# Nanobody design against PqqD, one round at a time

The target is coenzyme PQQ synthesis protein D (PqqD) from Actinomycetes.

Target sequence: MEAMSKIALASHVVCRNTSGSLRMLFDRDKGVMYELNESASSVVGLLAERPQTLEELLDALTQEYDAPRNVLAEDVALLIEDFRNAGLVEVETVNREA

Starting nanobody, numbered sequentially and not by an antibody scheme: QVQLAESGGGLVQAGGSLRLSCAASGRTDSLLIMGWFRQAPGKERDFVAGIYLATGIKYYADSVKGRFTITRDNYKNTLYLQMDSLKPEDTAVYYCKGDYKYAEDPEDAYVWGQGTLVTVSS

Predicted starting complex, target first:
């Protein structure tokens, strides 16, 4: 995933709080609810505000978690891949000005 | 290859609880997703709950939201389904399923257990 690509929640996906800092996603098309752990909830919370690049996500997460940036980057990449496979996010390339 | 063995089914009254177990053996590091499906008499096999093994993301059919909880013991390679507030319409054979990370053929992309019967009486 390129650092300049924008990641956005898919339009059919609803994000809601469940308890404390935890969130869930509901896929209106499939009728499926996704329960998120704390780190996934943080990522989704950022995506719910606006589309984000990988770098923007990492900037926010490094302020929240005491972990090396490269470890966070690997974890976020795994999460985004699972979300793409599930149809929960869309990744938009930023090649339009070339 | 992976083998899946379900246990924990039985007869329970409406409003009761059961916990299903699915023991995975073999090359369990080859799995991407584990989950539960169910088949009521005369109906198709329906999705119940699943978990992505790398990220721990859990997902549920709307019909079981808030009543069923999927969990995994990473150490024992065992998947659980905690079923609370059971209703007669939850009566079904419950199947454990594993989806592989990689498969050359579509019929080799997943594995099923043999199922465990859950009966919820009114």
């Amino acid at each position: 995933m390129e650092a300049m690509s924008k990641i956005a929640l898919a339009s059919h996906v609803v994000c809601r709080n469940t308890s404390g800092s935890l969130r869930m996603l509901f896929d209106r098309d499939k009728g499926v609810m996704y329960e998120l752990n704390e780190s996934a909830s943080s990522v989704v919370g950022l995506l719910a505000e606006r589309p984000q690049t990988l770098e923007e996500l990492l900037d926010a997460l490094t302020q929240e978690y005491d972990a090396p940036r490269n470890v966070l980057a690997e974890d976020v990449a795994l999460l985004i891949e699972d979300f793409r496979n599930a149809g929960l996010v869309e990744v938009e390339t930023v090649n339009r000005e070339a | 290859q992976v083998q899946l063995a379900e246990s924990g089914g039985g007869l329970v009254q409406a409003g009761g609880s059961l916990r299903l177990s699915c023991a995975a053996s073999g090359r369990t590091d080859s799995l991407l997703i584990m989950g539960w499906f169910r088949q009521a008499p005369g109906k198709e096999r329906d999705f119940v709950a699943g978990i992505y093994l790398a990220t721990g993301i859990k997902y549920y059919a709307d019909s079981v939201k808030g009543r069923f909880t999927i969990t995994r013991d990473n150490y024992k390679n065992t998947l659980y389904l905690q079923m609370d507030s059971l209703k007669p319409e939850d009566t079904a054979v419950y199947y454990c399923k594993g989806d592989y990370k990689y498969a050359e053929d579509p019929e080799d992309a997943y594995v099923w257990g043999q199922g465990t019967l859950v009966t919820v009486s009114s």

Nothing here comes from a binding measurement: every structure and outcome is a computed prediction.

## Position 52 in the binder's CDR2

How does p.Tyr52Glu rate as a change to the starting binder, which has no reliable placement on the target and so no contacts to assign to Tyr52?

Harmful, by prediction. The variant cannot be placed reliably either, so no contact explains why a charged carboxylate does worse than the aromatic ring. The starting design remains the running best.

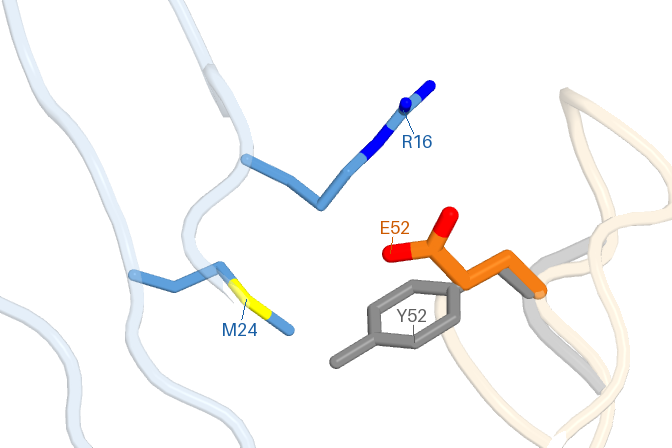
The p.Tyr52Glu change is shown with the old binder laid onto the new pose, the old side chain in gray, the new one in orange, and target Arg16 and Met24 in blue. In every panel, a dashed line is a polar contact in that particular model; the text counts only contacts that most of the models share.

Does p.Tyr52Phe, which removes only the hydroxyl from that same tyrosine, weaken or strengthen binding?

It strengthens predicted binding and becomes the running best. The binder now takes a definite position, with Phe52 against target Tyr34, Asp82 and Ala86. A plain ring probably suits this partly nonpolar spot because it has no hydroxyl to pull away from water.

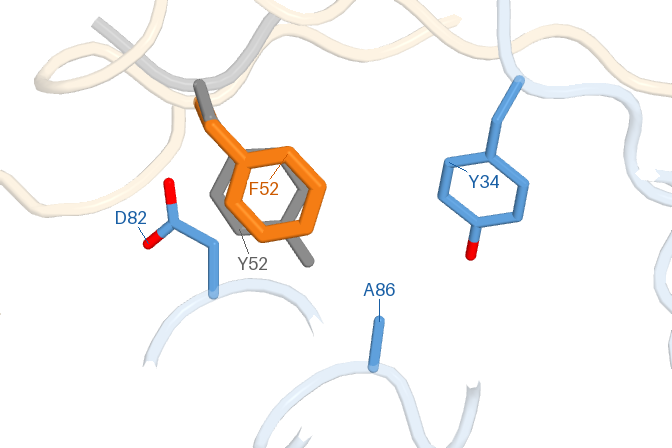
The p.Tyr52Phe change is shown with target Tyr34, Asp82 and Ala86.

## The CDR2 strand and the other loops

Do p.Leu32Lys, p.Lys58Leu and p.Ala103Val together impair binding? In the binder, Leu32 grazes target Asp82 and Asn85, Lys58 shares a backbone hydrogen bond with target Glu35, and Ala103 has no lasting contact.

No, predicted binding improves greatly, and all three changes are carried forward. Lys32 only brushes Asn85, Leu58 keeps the backbone bond, and Val103 stays out of steady contact. Elsewhere, binder Asp62 now meets target Phe26, and binder Thr55 trades its hydrogen bond to target Asp82 for a backbone one to target Asn37. The binder may be seated better, but no single change can take the credit.

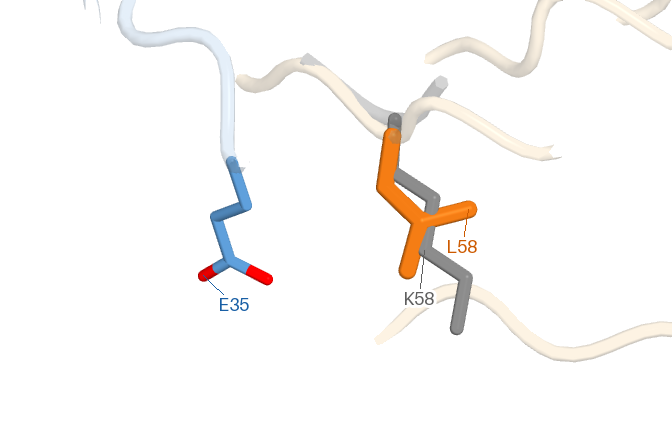
The p.Lys58Leu change is shown beside target Glu35.

Do p.Ile33Ala, p.Phe52Tyr and p.Leu58Lys compromise binding relative to the running best? Binder Ile33 has no steady partner, Phe52 now rests on target Tyr34 and Asp82, and Leu58 pairs with the backbone of target Glu35.

Yes, they compromise it in the model. Tyr52 touches Asp82 and Ala86 but loses Tyr34, while Lys58 keeps the pairing and Ala33 gains no partner. Binder Thr55 switches back from target Asn37 to Asp82, which suggests that restoring two starting residues partly undoes the previous seating.

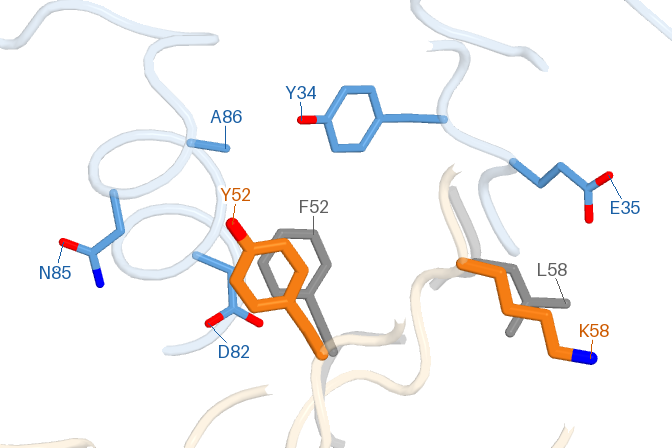
The p.Phe52Tyr and p.Leu58Lys changes appear with target Tyr34, Glu35, Asp82 and Ala86.

In what direction, if any, would p.Phe52Leu, p.Leu58Glu and p.Tyr59Arg move binding? Phe52 lies on target Tyr34 and Asp82, Leu58 bonds to the backbone of target Glu35, and Tyr59 covers target Val32 and Tyr34.

Sharply downward, according to the prediction. No dependable complex emerges, so there are no new contacts to read. Removing both rings that meet Tyr34 is a plausible cause, and placing Glu58 near the target's like-charged Glu35 may add to it.

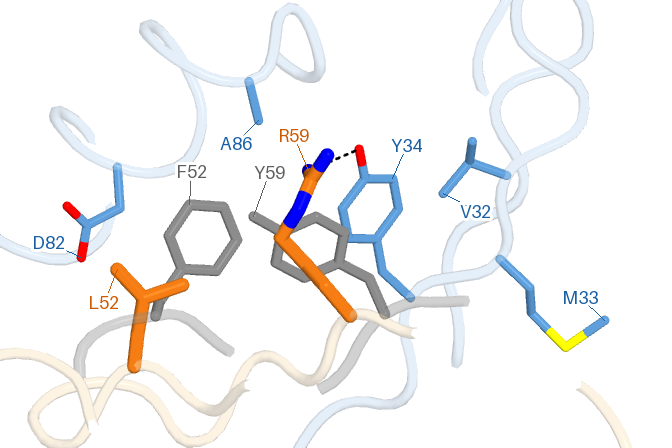
The p.Tyr59Arg and p.Phe52Leu changes appear with target Val32, Tyr34, Asp82 and Ala86.

How do p.Ile33Thr in CDR1 and p.Tyr110Asp in CDR3 rate, given that neither old residue consistently touches the target?

Beneficial, by prediction, and both join the running best. Neither Thr33 nor Asp110 makes a steady contact, so the interface does not explain the gain. Both are smaller and more polar than the residues they replace, and might act indirectly through the binder's own loops.

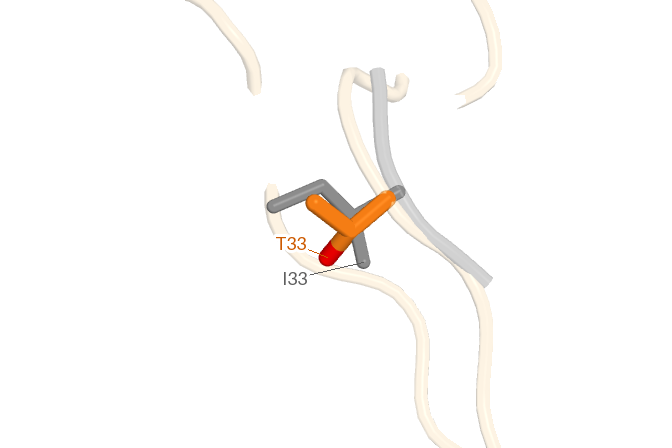
The p.Ile33Thr change is shown with no target residue near enough to draw.

## Where CDR2 meets the target's strand and helices

Do p.Phe52Ile and p.Thr55Leu weaken or strengthen binding? In the running best, Phe52 contacts target Tyr34, Asp82 and Ala86, while Thr55 leans on target Leu79 and makes a backbone hydrogen bond to target Asn37.

They weaken predicted binding severely, and the binder loses its defined position. Branched isoleucine may fit poorly where a flat ring lies, and leucine may crowd the threonine's place. The two effects cannot be separated here.

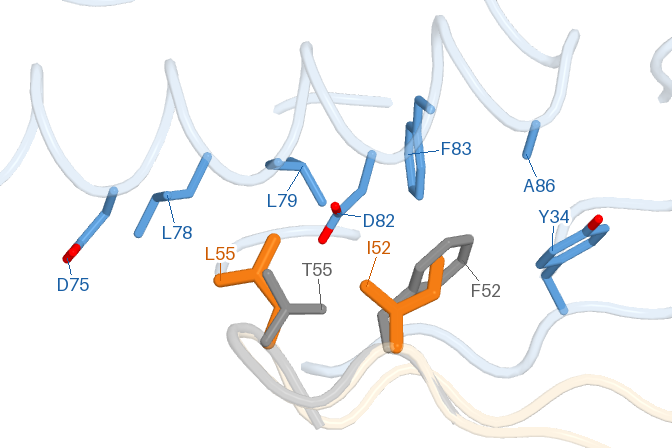
The p.Thr55Leu and p.Phe52Ile changes are laid onto the earlier design's pose, near target Tyr34, Leu79, Asp82 and Ala86.

Does p.Tyr59Arg on its own impair binding, by replacing the ring that covers target Val32 and Tyr34?

Yes, modelled binding is impaired. Arg59 still reaches Tyr34 but lets go of Val32. Binder Thr55 gains contact with target Leu78 and a hydrogen bond to target Asp82, and binder Ile57 now touches Tyr34, yet these do not make up the loss. Because this change stands alone, it suggests that the patch prefers tyrosine's broad face to a flexible, charged chain.

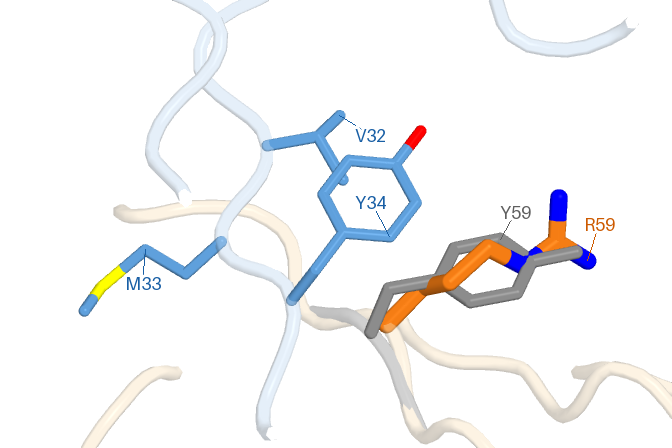
The p.Tyr59Arg change is shown with target Val32, Met33 and Tyr34.

Do p.Phe52Ile and p.Ile57Val compromise binding relative to the running best? Phe52 sits against target Tyr34, Asp82 and Ala86, and Ile57 against target Leu36 and Phe83.

Yes, the predicted loss is large, and no trustworthy arrangement remains. Both replacements are hydrophobic but smaller, so nonpolar character alone seems insufficient without the matching size and shape.

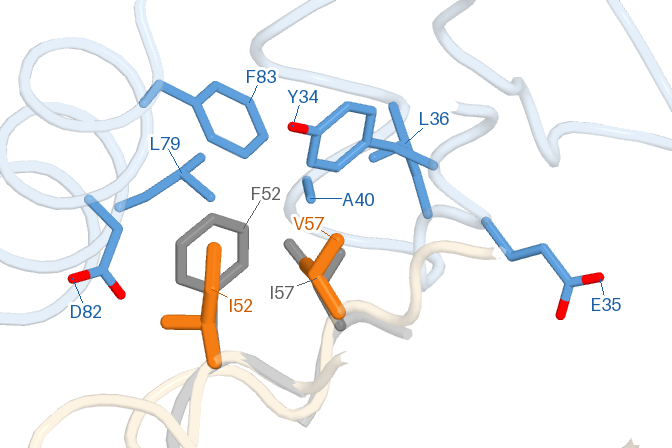
The p.Phe52Ile and p.Ile57Val changes are laid onto the earlier design's pose, near target Tyr34, Leu36, Asp82 and Phe83.

Which way, if any, would p.Thr55Ser, p.Ile57Met and p.Leu58Tyr move binding? Thr55 engages target Asn37 and Leu79, Ile57 meets target Leu36 and Phe83, and Leu58 pairs with target Glu35.

Far downward, in the model. Ser55 only skims Asn37, losing both the backbone bond and the Leu79 contact. Met57 keeps its partners and adds target Ala40, and Tyr58 keeps the backbone pairing. The visible losses are at position 55, hinting that threonine's methyl group helps seat the loop, though the other changes may contribute.

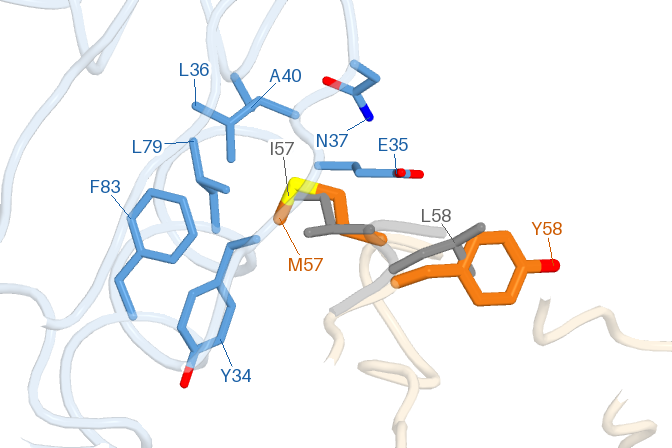
The p.Ile57Met and p.Leu58Tyr changes appear with target Glu35, Leu36, Ala40 and Phe83.

How do p.Phe52Trp, p.Thr55Tyr and p.Leu58Met rate as a set? The target partners at stake are Tyr34, Asp82 and Ala86 for Phe52, Asn37 and Leu79 for Thr55, and Glu35 for Leu58.

Harmful, by prediction, even though all those contacts survive. Trp52 also reaches target Phe83 and Leu88, and Tyr55 presses on Asp82 and hydrogen bonds to it. Binder Lys32 forms a salt bridge with that aspartate, and binder Ile57 touches Tyr34. The contacts do not explain the loss, though the bulkier rings might strain the fit.

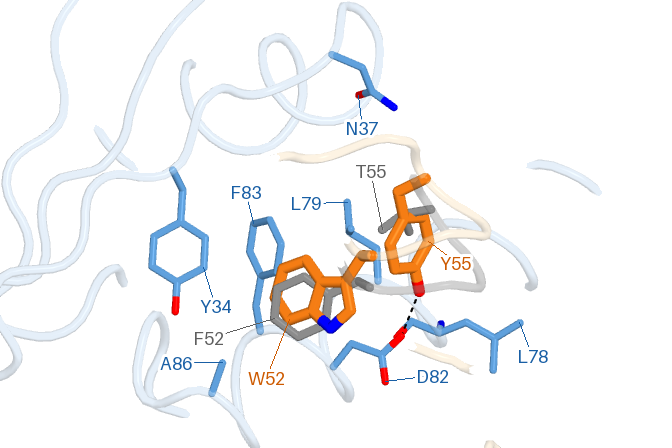
The p.Phe52Trp and p.Thr55Tyr changes appear with target Tyr34, Asn37, Leu79, Asp82 and Phe83.

Do p.Phe52Tyr, p.Thr55Ala and p.Tyr59Leu weaken or strengthen binding? Phe52 spans target Tyr34, Asp82 and Ala86, Thr55 holds target Asn37 and Leu79, and Tyr59 lies over target Val32 and Tyr34.

They are expected to weaken it greatly. The binder cannot be placed with confidence, so any reason is tentative. An added hydroxyl at 52, a shorter side chain at 55 and a missing ring at 59 may disturb several supports at once.

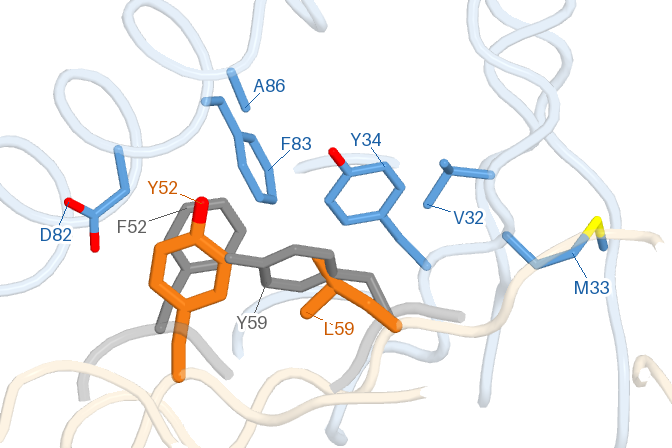
The p.Phe52Tyr and p.Tyr59Leu changes appear with target Val32, Tyr34, Asp82 and Ala86.

Does p.Phe52Ser alone impair binding, by taking away the ring that meets target Tyr34, Asp82 and Ala86?

Yes, computed binding is badly impaired. Ser52 hydrogen bonds to Asp82 but supplies none of the ring's packing. Binder Thr55 also touches and bonds to Asp82, and binder Ile57 picks up Tyr34, without rescuing the design. This isolated change suggests that filling the space between the target's strand and helix is worth much more than a polar bond to the aspartate.

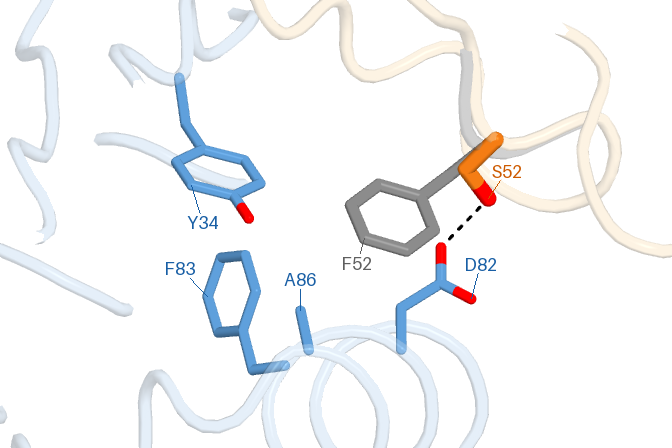
The p.Phe52Ser change is shown with target Tyr34, Asp82, Phe83 and Ala86.

## Around target Val32, Tyr34 and Leu36

Do p.Ile57Arg and p.Tyr59Trp compromise binding relative to the running best, where Ile57 nestles against target Leu36 and Phe83, and Tyr59 against target Val32 and Tyr34?

Yes, severely in the prediction, which no longer yields a reliable complex. Arginine would bring a charge to a hydrophobic patch, making it a likely cause. The larger ring at 59 could also fit poorly.

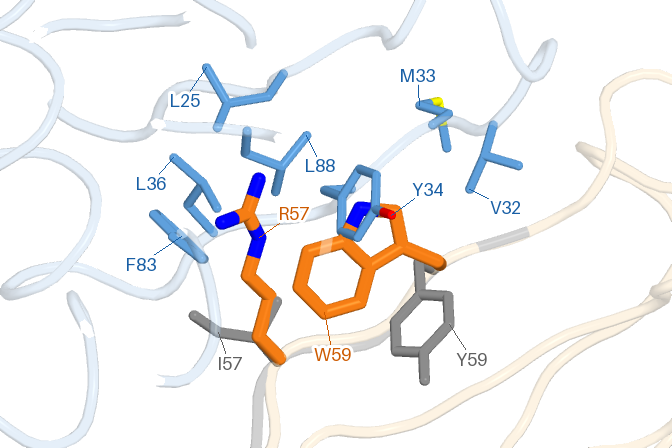
The p.Ile57Arg and p.Tyr59Trp changes are laid onto the earlier design's pose, near target Val32, Tyr34, Leu36 and Phe83.

In what direction, if any, would p.Phe52Tyr, p.Leu58Lys and p.Pro106Ile move binding? Phe52 touches target Tyr34, Asp82 and Ala86, Leu58 pairs with target Glu35, and Pro106 in CDR3 has no lasting contact.

Steeply downward, as modelled. Tyr52 retains only Asp82, and binder Thr55 again hydrogen bonds to that residue. Lys58 keeps the backbone pairing, and Ile106 finds no steady partner. Reduced packing at 52 is a plausible reason, although replacing a proline could also alter CDR3.

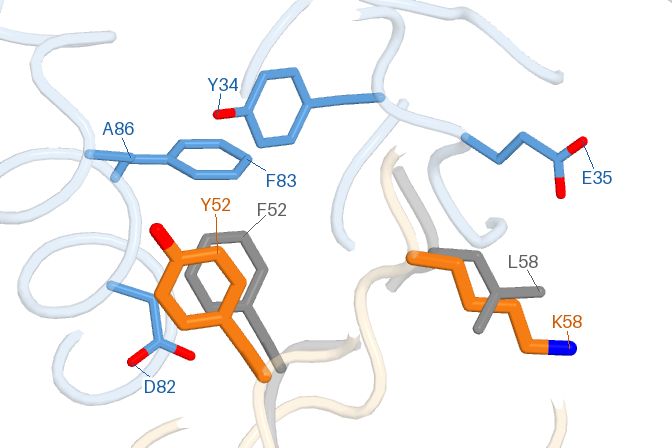
The p.Phe52Tyr and p.Leu58Lys changes appear with target Tyr34, Glu35, Asp82 and Ala86.

How do p.Phe52Trp, p.Ile57Val and p.Tyr59Ser rate together? On the target side, Tyr34, Asp82 and Ala86 meet binder Phe52, Leu36 and Phe83 meet binder Ile57, and Val32 and Tyr34 meet binder Tyr59.

Very harmful, by prediction. Trp52 again adds target Phe83 and Leu88, but Val57 exchanges Phe83 for Tyr34 and Ser59 loses Val32. A larger ring at one position apparently cannot compensate for trimming two neighbouring side chains.

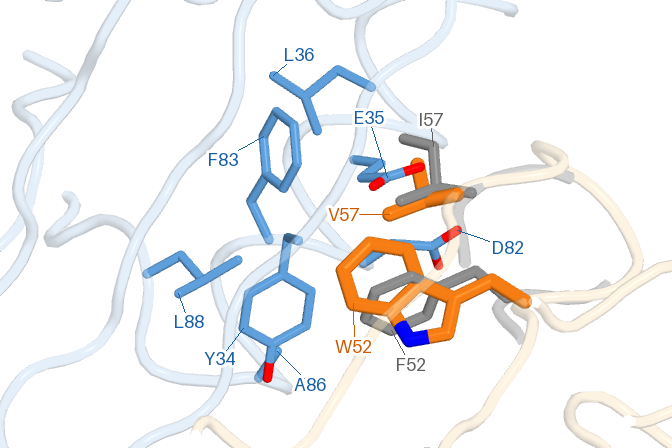
The p.Phe52Trp and p.Ile57Val changes appear with target Tyr34, Leu36, Phe83 and Leu88.

Do p.Phe52Tyr and p.Ile57Leu weaken or strengthen binding? Phe52 rests on target Tyr34, Asp82 and Ala86, and Ile57 on target Leu36 and Phe83.

They weaken predicted binding by a wide margin. Tyr52 loses Tyr34, and Leu57 takes it up while giving up Leu36. Binder Thr55 gains contacts with target Leu78 and Asp82, including the hydrogen bond. Leucine differs from isoleucine only in branching, so shape may matter at 57, but the tyrosine could also account for the loss.

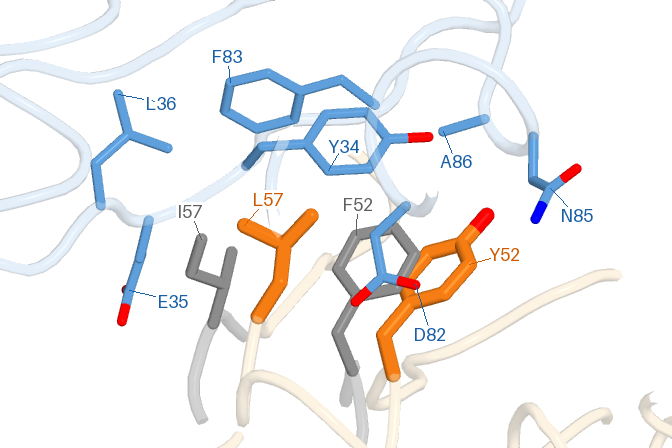
The p.Ile57Leu and p.Phe52Tyr changes appear with target Tyr34, Leu36, Asp82 and Phe83.

Do p.Lys32Ser, p.Phe52Tyr and p.Tyr59Ile impair binding? Binder Lys32 just brushes target Asn85, Phe52 contacts target Tyr34, Asp82 and Ala86, and Tyr59 covers target Val32 and Tyr34.

Yes, the computed impairment is large. Binder Ser32 has no steady contact, Tyr52 keeps Tyr34 this time but loses Ala86, and Ile59 misses target Val32. Binder Thr55 again touches target Leu78 and bonds to Asp82. Thinner packing at 52 and 59 probably contributes, in unknown shares.

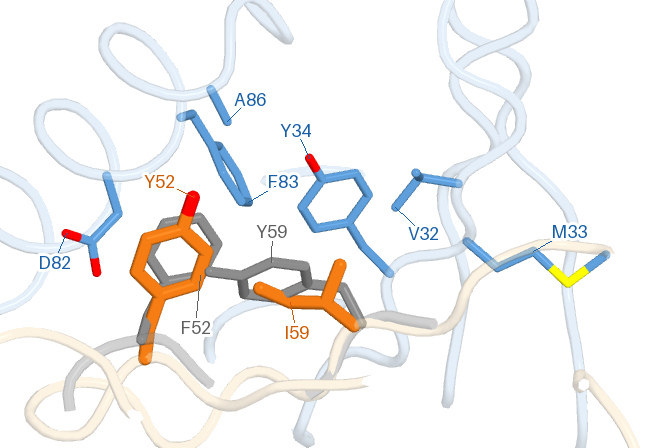
The p.Phe52Tyr and p.Tyr59Ile changes appear with target Val32, Tyr34, Asp82 and Ala86.

Do p.Phe52Ile, p.Leu58Val and p.Tyr59Ser compromise binding relative to the running best? Phe52 meets target Tyr34, Asp82 and Ala86, Leu58 pairs with target Glu35, and Tyr59 lies on target Val32 and Tyr34.

Yes, heavily in the model, which leaves the binder without a settled position. No new contacts can be assigned, but losing both rings that touch Tyr34 is again a reasonable explanation.

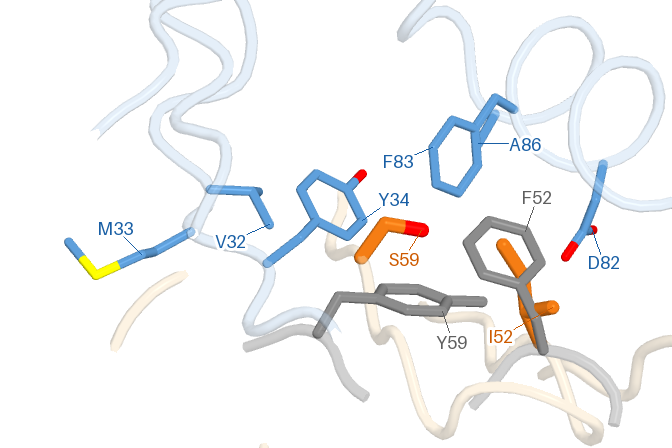
The p.Phe52Ile and p.Tyr59Ser changes appear with target Val32, Tyr34, Asp82 and Ala86.

## The whole interface

Which design comes out best overall?

It is the one carrying p.Leu32Lys, p.Ile33Thr, p.Tyr52Phe, p.Lys58Leu, p.Ala103Val and p.Tyr110Asp. It is predicted to bind far better than the start, with a confidently modelled interface.

Its sequence: QVQLAESGGGLVQAGGSLRLSCAASGRTDSLKTMGWFRQAPGKERDFVAGIFLATGILYYADSVKGRFTITRDNYKNTLYLQMDSLKPEDTAVYYCKGDYKYVEDPEDADVWGQGTLVTVSS

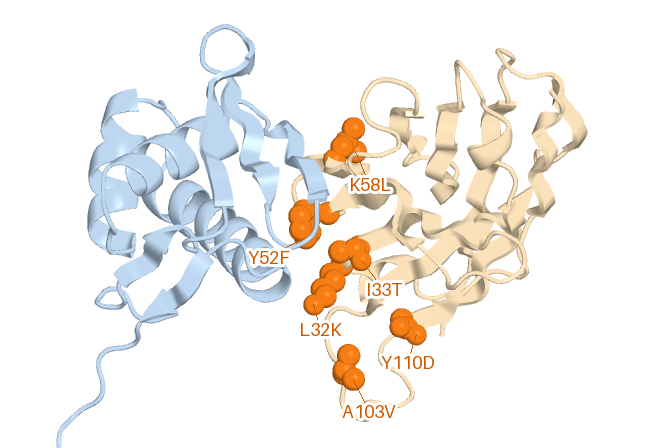
The whole complex is shown with the target in pale blue, the binder in pale orange, and the side chains that differ from the start as orange spheres.

What does this target want from a binder?

The predictions favor an interface built on CDR2 and the adjoining framework. The backbones of binder Leu58, Tyr60 and Asp62 pair with those of target Glu35, Met33 and Gly31, respectively. Around this pairing, binder Phe47 meets target Val32, Tyr60 meets target Glu35, Asp62 meets target Phe26, and Lys65 meets target Met33. No round tests these framework positions.

The clearest preference is for phenylalanine at binder position 52, a flat, nonpolar ring between target Tyr34 and the helix bearing Asp82 and Ala86. Tyrosine is favored at 59, where it covers both target Val32 and Tyr34. On the weaker evidence of combined changes, the predictions also favor isoleucine at 57 against target Leu36 and Phe83, threonine at 55 beside target Asn37 and Leu79, and leucine at 58. Binder positions 32, 33, 103 and 110 change in successful rounds but make little or no contact, so their roles remain unexplained.

The predictions argue against small or aliphatic side chains at 52, against restoring its hydroxyl, and against charges at 57 to 59. They also give no reason to chase extra contacts: tryptophan at 52 touches more of the target yet appears only in losing designs, and every round that gains a hydrogen bond to target Asp82 falls below the running best.